The target is a Roadblock/LAMTOR2 domain-containing protein from a candidate division TA06 bacterium.

Target sequence: MDELLREINNIDGIEGSMVLASDGLVISSRLPAEYAEGMSTALVAELCRSVEDKTTSVDKGRFIAGYVFAESGNLIYFQSPDFILAVLTSVSANIGALRLALRKTAKELIRKM

Starting minibinder: SSSSSRASLFLKFLAKIIKYIKEKLNDESLNSEFKSASEVLEEADKKKNYFYVFFILEFDDDDESLAIKVKV

Co-folded model of the target and the binder:
Amino acid sequence: MDELLREINNIDGIEGSMVLASDGLVISSRLPAEYAEGMSTALVAELCRSVEDKTTSVDKGRFIAGYVFAESGNLIYFQSPDFILAVLTSVSANIGALRLALRKTAKELIRKM
Amino acid sequence: SSSSSRASLFLKFLAKIIKYIKEKLNDESLNSEFKSASEVLEEADKKKNYFYVFFILEFDDDDESLAIKVKV
Repeated sequence: MDELLREINNIDGIEGSMVLASDGLVISSRLPAEYAEGMSTALVAELCRSVEDKTTSVDKGRFIAGYVFAESGNLIYFQSPDFILAVLTSVSANIGALRLALRKTAKELIRKM
Repeated sequence: SSSSSRASLFLKFLAKIIKYIKEKLNDESLNSEFKSASEVLEEADKKKNYFYVFFILEFDDDDESLAIKVKV
């Protein structure tokens, strides 16, 4: 996981990344200090739990992809039954390109786990 | 200027989105009209502004998305 996150953080626009277990336990993270790792991972876990709780009636396929866009930055995440992959991005990141690259990575990670 | 860093401000927005999901998102919201993920993402990218955060859900294997605009 740590090598995967290191490679992800090298993609233009990505400022930090994490992989969480489905229960919110941090499997791996690579976040700059300004993103307060404990709070960032806890908030992503709670976001994903809340979405899952509210979407029980939806056929999610292999995963849910979530996107938060704000003036202060963006979050892209992919949630499967087994794990959460999340990245924090600069405001100017090319979200369309990141979606394509990260969706592919998430699908491959789901097959390996 | 704020003593909050950009990262700190973003984390506060995440907390607001979580609160919204817990309090407002329901089956009626999920059964509203879905749009293509590319269309919703393009609109959100064009319309980012100071007073709103866009929250978008995309479900795998279907190009269906639920777009939610949350005033901050």

All structures and binding effects described here were predicted by computation, not measured.

## Trial 1: Positions 50, 60 and 61

The binder received proline in place of Tyr50, glutamate in place of Asp60 and glycine in place of Asp61. Predicted affinity was essentially unchanged, so the parent sequence, the best design so far, stayed. Among these loop residues, Pro50 settled against target Glu71. Glu60 kept the salt bridge to target Arg62 but lost that to target Lys107, perhaps offsetting any benefit.

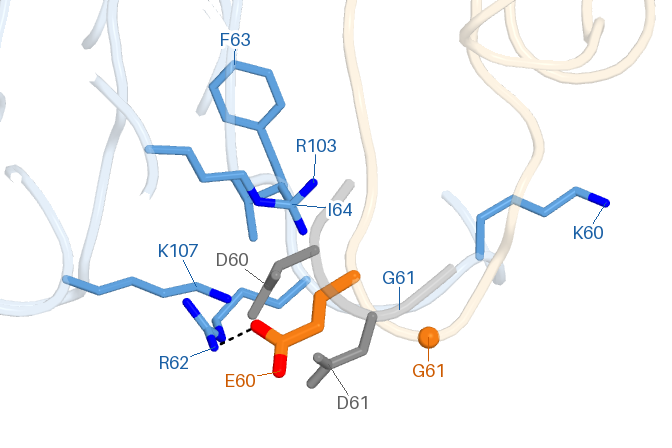
Glutamate and glycine in place of Asp60 and Asp61 near target Arg62 and Lys107, with old side chains gray, new ones orange and target residues blue. Each close-up shows one of several predicted models, with close polar atoms joined by dashes; the text goes by what most predictions agree on, which may be fewer bonds.

## Trial 2: Positions 21 and 60

With valine in place of Ile21 and glutamate in place of Asp60, the design ranked about level and was set aside. The smaller valine still reached target Ser50, Val51 and Lys54, suggesting some latitude in size.

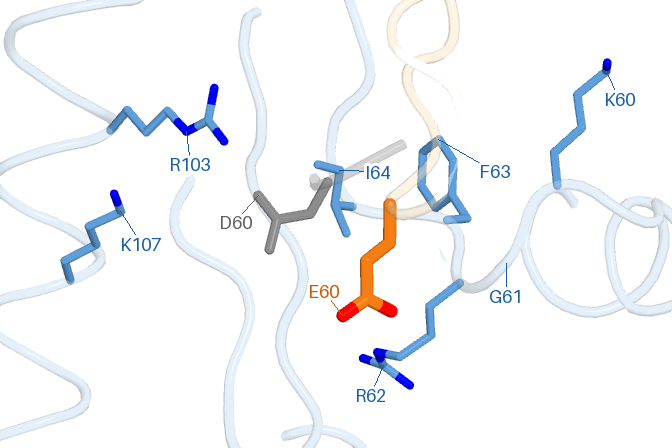
Glutamate in place of Asp60, near target Arg62 and Ile64.

## Trial 3: Positions 29 and 54

Leucine in place of Ser29 and tyrosine in place of Phe54 gave a predicted gain, and both were carried forward. Leu29, on the first helix, met target Val58, where serine had made no lasting contact. Tyr54 kept its backbone hydrogen bond to target Phe69 but stopped packing against it. The new hydrophobic contact may explain the gain, though neither mutation was tested alone.

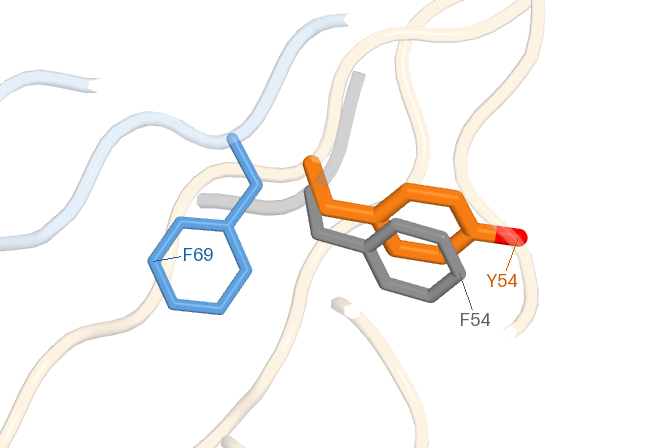
Tyrosine in place of Phe54, beside target Phe69.

## Trial 4: Positions 14, 26 and 44

Tyrosine in place of Leu14, leucine in place of Asn26 and serine in place of Ala44 lowered predicted affinity and were discarded. Position 14 exchanged target Leu43 for Leu47 and Leu75, while contacts at the other two sites changed little. A bulky, hydroxyl-bearing ring may fit this hydrophobic patch poorly.

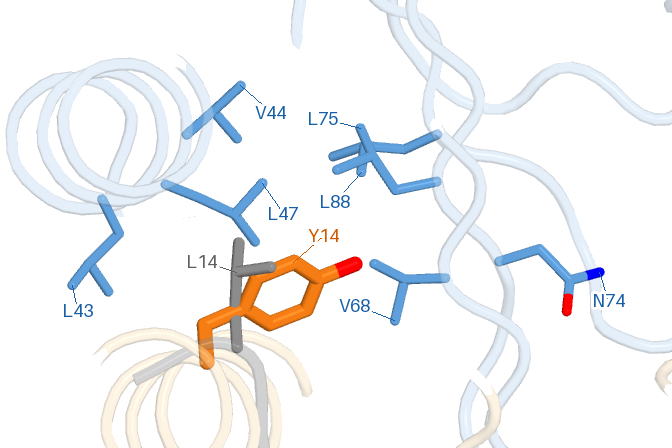
Tyrosine in place of Leu14, among target Leu43, Leu47, Val68 and Leu75.

## Trial 5: Positions 48 and 58

A variant with serine in place of Lys48 and aspartate in place of Glu58 ranked lower. Asp58 preserved the strand's hydrogen bonds and its salt bridge to target Arg99. Ser48 gave up contacts with target Phe69, Ala70 and Asn74, making it the likelier cause.

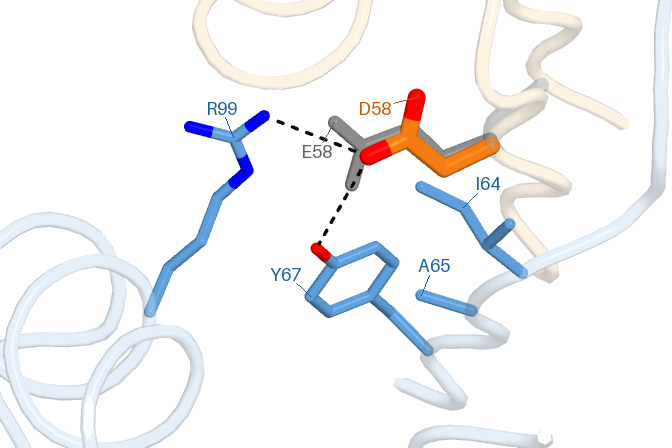
Aspartate in place of Glu58, near target Ala65, Tyr67 and Arg99.

## Trial 6: Positions 29 and 64

Serine in place of Leu29 and aspartate in place of Glu64 produced a large predicted loss. Position 29 no longer reached target Val58, whereas Asp64 still paired with target Lys60. This suggested that the leucine mattered, without excluding a cost from the shorter acid.

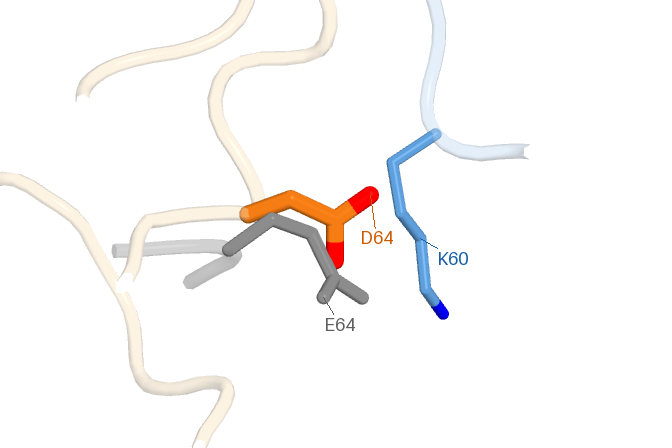
Aspartate in place of Glu64, beside target Lys60.

## Trial 7: Positions 34 and 41

With leucine in place of Phe34 and tyrosine in place of Leu41, predicted affinity fell. Tyr41, on the second helix, added hydrogen bonds to target Tyr67 and Arg99. However, Leu34 only grazed target Lys60, which also lost its salt bridge to binder Glu64. These losses may have outweighed the new bonds.

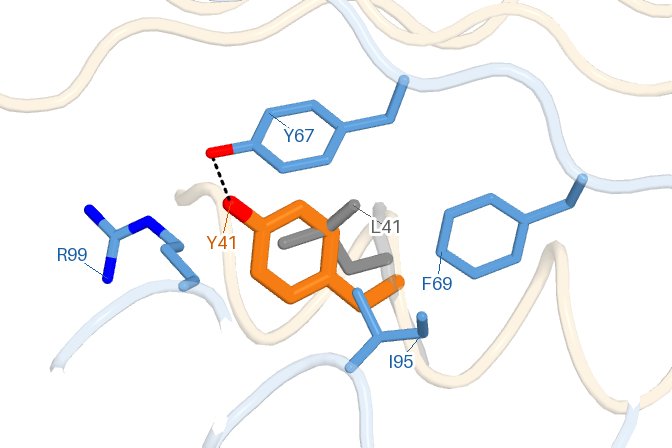
Tyrosine in place of Leu41, near target Tyr67, Phe69 and Arg99.

## Trial 8: Positions 21 and 34

The design carrying valine in place of Ile21 and proline in place of Phe34 was predicted to bind worse. Valine, tolerated in trial 2, kept its contacts, but Pro34 scarcely reached target Lys60. The loop probably benefited from an aromatic ring against that lysine.

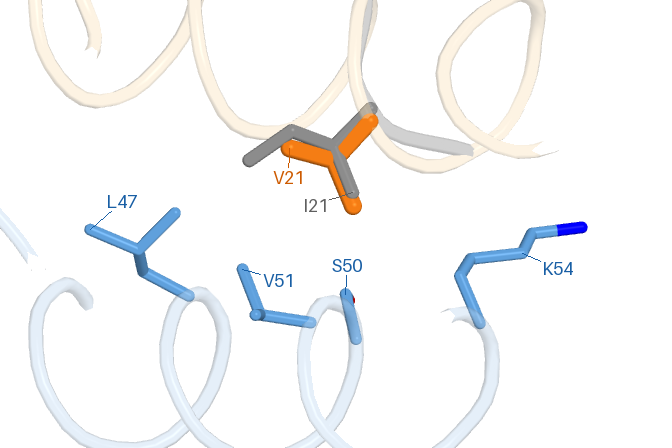
Valine in place of Ile21, near target Ser50 and Val51.

## Trial 9: Position 9

Isoleucine in place of Leu9 left predicted affinity about the same and was not kept. Both isomers rested against target Ser72, so branching seemed unimportant here.

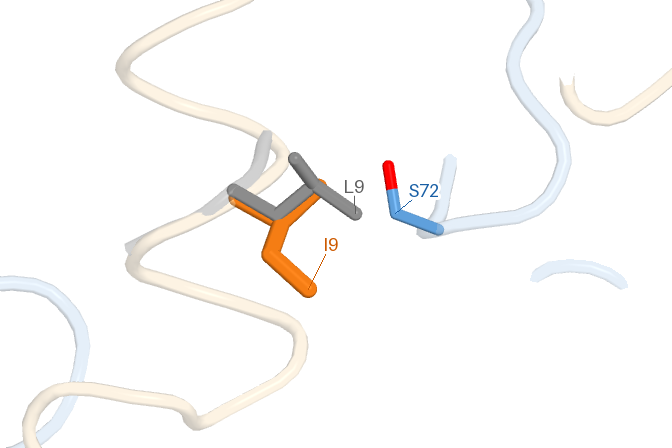
Isoleucine in place of Leu9, beside target Ser72.

## Trial 10: Positions 6 and 10

Lysine in place of Arg6 and tyrosine in place of Phe10 were expected to make a weaker binder. Lys6 retained the salt bridge to target Glu15 but lost the hydrogen bond to the backbone of target Ser72. Tyr10 left much of the target pocket lined by Val68, Ala70 and Leu75, possibly because burying a hydroxyl is costly. Either mutation could have been responsible.

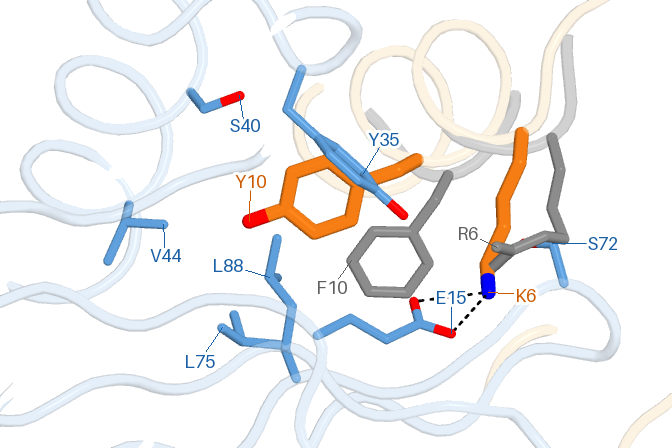
Lysine and tyrosine in place of Arg6 and Phe10, near target Glu15, Tyr35, Ser72 and Leu88.

## Trial 11: Position 2

Valine in place of Ser2 raised predicted affinity and joined the parent sequence. Serine had lacked a stable partner, whereas valine lay against target Glu15, Glu34 and Tyr35. This lone mutation apparently extended the interface by covering the ring and the glutamates' nonpolar stems.

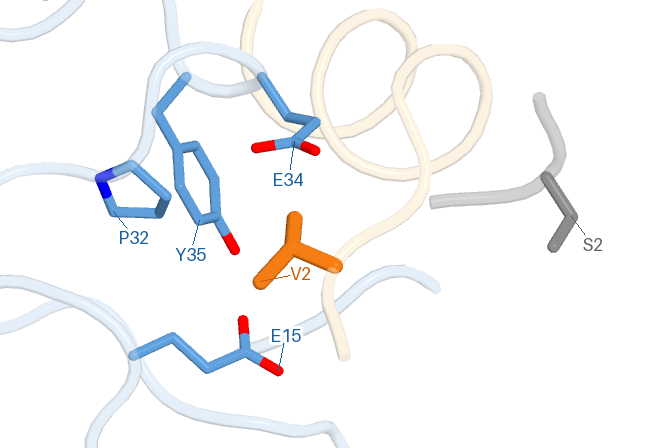
Valine in place of Ser2 near target Glu15, Glu34 and Tyr35, with the old binder overlaid on the new pose.

## Trial 12: Positions 7, 13 and 64

Histidine in place of Ala7, asparagine in place of Phe13 and glutamine in place of Glu64 ranked level with the parent sequence, which stayed. His7 formed a hydrogen bond to target Ser40, perhaps compensating for reduced packing on target Ala70 and the lost salt bridge to target Lys60.

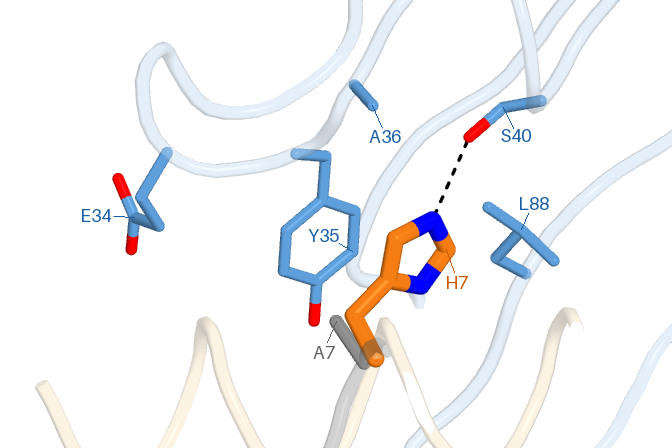
Histidine in place of Ala7, near target Tyr35 and Ser40.

## Trial 13: Positions 4 and 37

Leucine in place of Ser4 and valine in place of Ala37 brought no clear predicted change and were not retained. They made closer contact with target Glu34 and Arg99, respectively, but nonpolar packing against these charged residues seemingly added little.

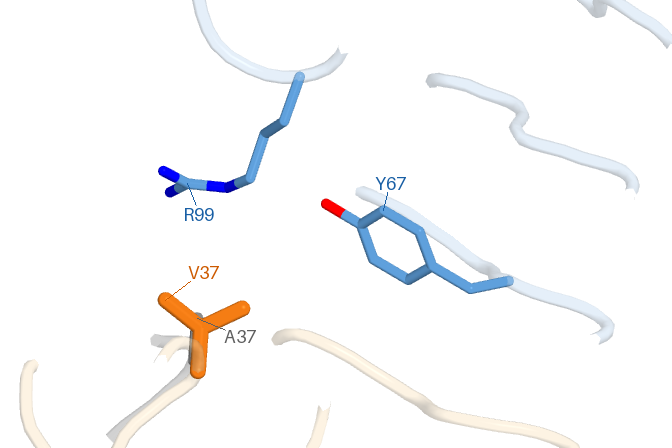
Valine in place of Ala37, near target Tyr67 and Arg99.

## Trial 14: Position 64

Aspartate in place of Glu64, now tested alone, ranked lower. The salt bridge to target Lys60 disappeared, suggesting that glutamate's extra reach helped. Aspartate had kept that bridge in trial 6, however, and trial 12 lost it without a net penalty, so this explanation remained incomplete.

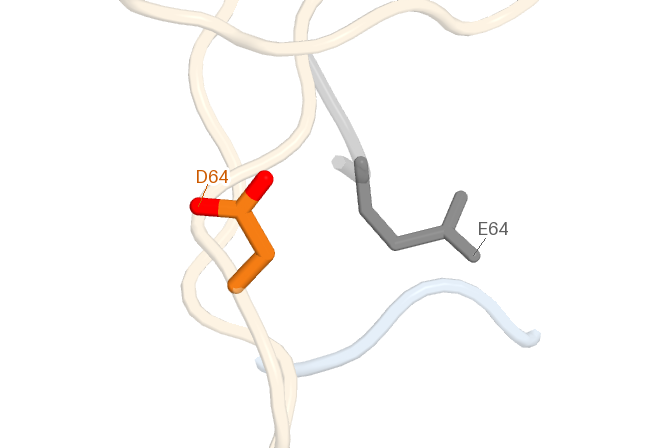
Aspartate in place of Glu64, with the old binder overlaid on the new pose and no target residue near enough to draw.

## Trial 15: Position 22

With glutamine in place of Lys22, predicted affinity held steady, and the parent sequence kept lysine. Hydrogen bonds to target Glu46 and Ser50 replaced the salt bridge to that glutamate, so a neutral polar group appeared sufficient.

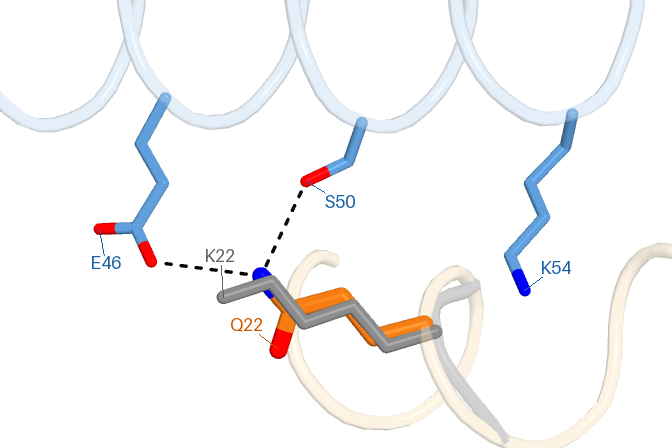
Glutamine in place of Lys22, near target Glu46, Ser50 and Lys54.

## Trial 16: Positions 50, 56 and 60

The variant with glutamate in place of Tyr50, valine in place of Ile56 and glutamate in place of Asp60 was predicted to bind better and became the parent sequence. Glu50 gained a backbone hydrogen bond to target Glu71 despite their like charges, while Val56 and Glu60 largely preserved existing contacts. Binder Phe55 also reached target Gly66 and Tyr77, and binder Ile17 met target Val68. No single mutation could be credited.

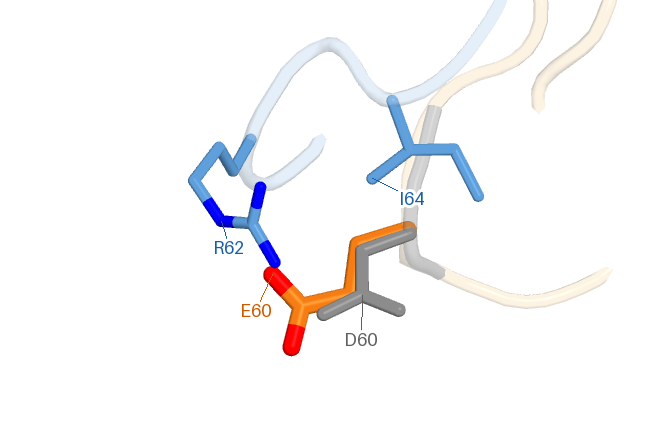
Glutamate in place of Asp60, beside target Arg62 and Ile64.

## Trial 17: Position 48

Leucine in place of Lys48 caused a predicted loss. It kept the packing against target Phe69 and Ala70 and added target Glu71, so its contacts offered no clear explanation. Lysine's positive charge may have eased repulsion between binder Glu50 and target Glu71, although the earlier serine variant ranked lower without Glu50 present.

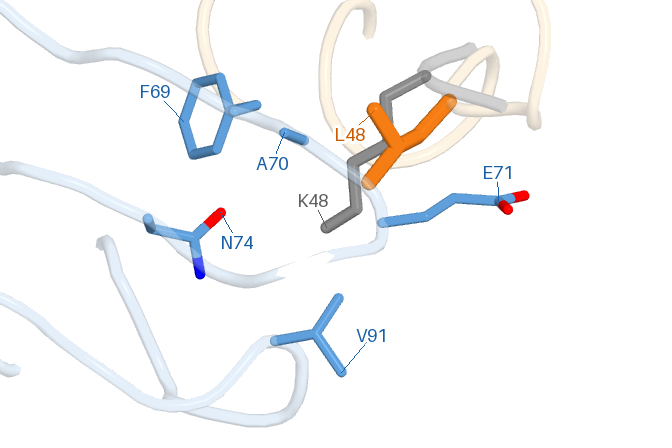
Leucine in place of Lys48, near target Phe69, Ala70 and Glu71.

## Trial 18: Positions 49 and 59

With serine in place of Asn49 and glutamine in place of Phe59, the design was expected to be a weaker binder. Position 49 remained peripheral. Gln59 hydrogen-bonded to the backbone of target Lys60 but gave up packing against target Thr55, Val58 and Lys60, probably a poor exchange.

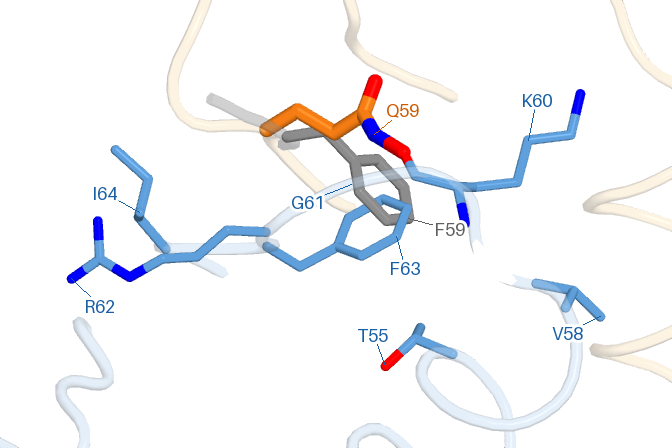
Glutamine in place of Phe59, near target Thr55, Val58, Lys60 and Phe63.

## What the predictions favor

The best design came from trial 16 and ranked far higher than the start. It carried Val2, Leu29, Glu50, Tyr54, Val56 and Glu60.

Final sequence: SVSSSRASLFLKFLAKIIKYIKEKLNDELLNSEFKSASEVLEEADKKKNEFYVYFVLEFEDDDESLAIKVKV

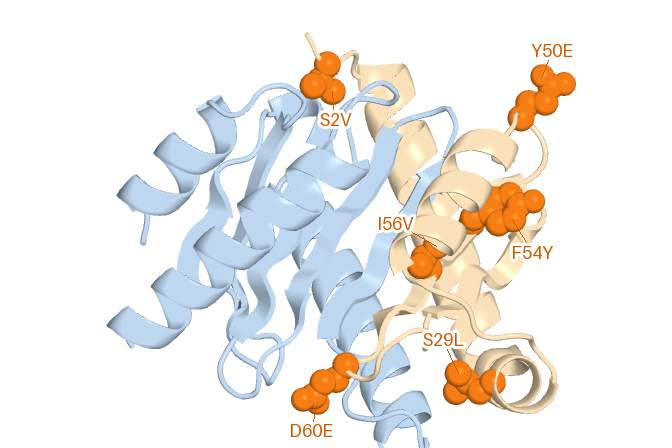
The final complex, with the target pale blue, the binder pale orange and the mutated side chains as orange spheres.

The predictions favor a binder that lays a hydrophobic helix, bearing Phe10, Leu11, Leu14 and Ile18, across target Leu43, Leu47 and Val68. Beside it, binder residues 54, 56 and 58 pair backbone to backbone with a target strand. Binder Phe55 and Phe59 supply aromatic packing, and salt bridges join binder Arg6, Glu58, Glu60 and Glu64 to target Glu15, Arg99, Arg62 and Lys60, respectively.

Single mutations support a small hydrophobic valine at binder position 2, lysine over leucine at 48 and glutamate over aspartate at 64. Combined mutations suggest keeping Phe34 and Leu29, although the leucine's target contact did not persist in the final model. With similar caution, the predictions argue against tyrosine at 10 or 14 and a polar residue at 59. An added hydrogen bond was not enough to raise predicted affinity when aromatic packing was lost alongside it.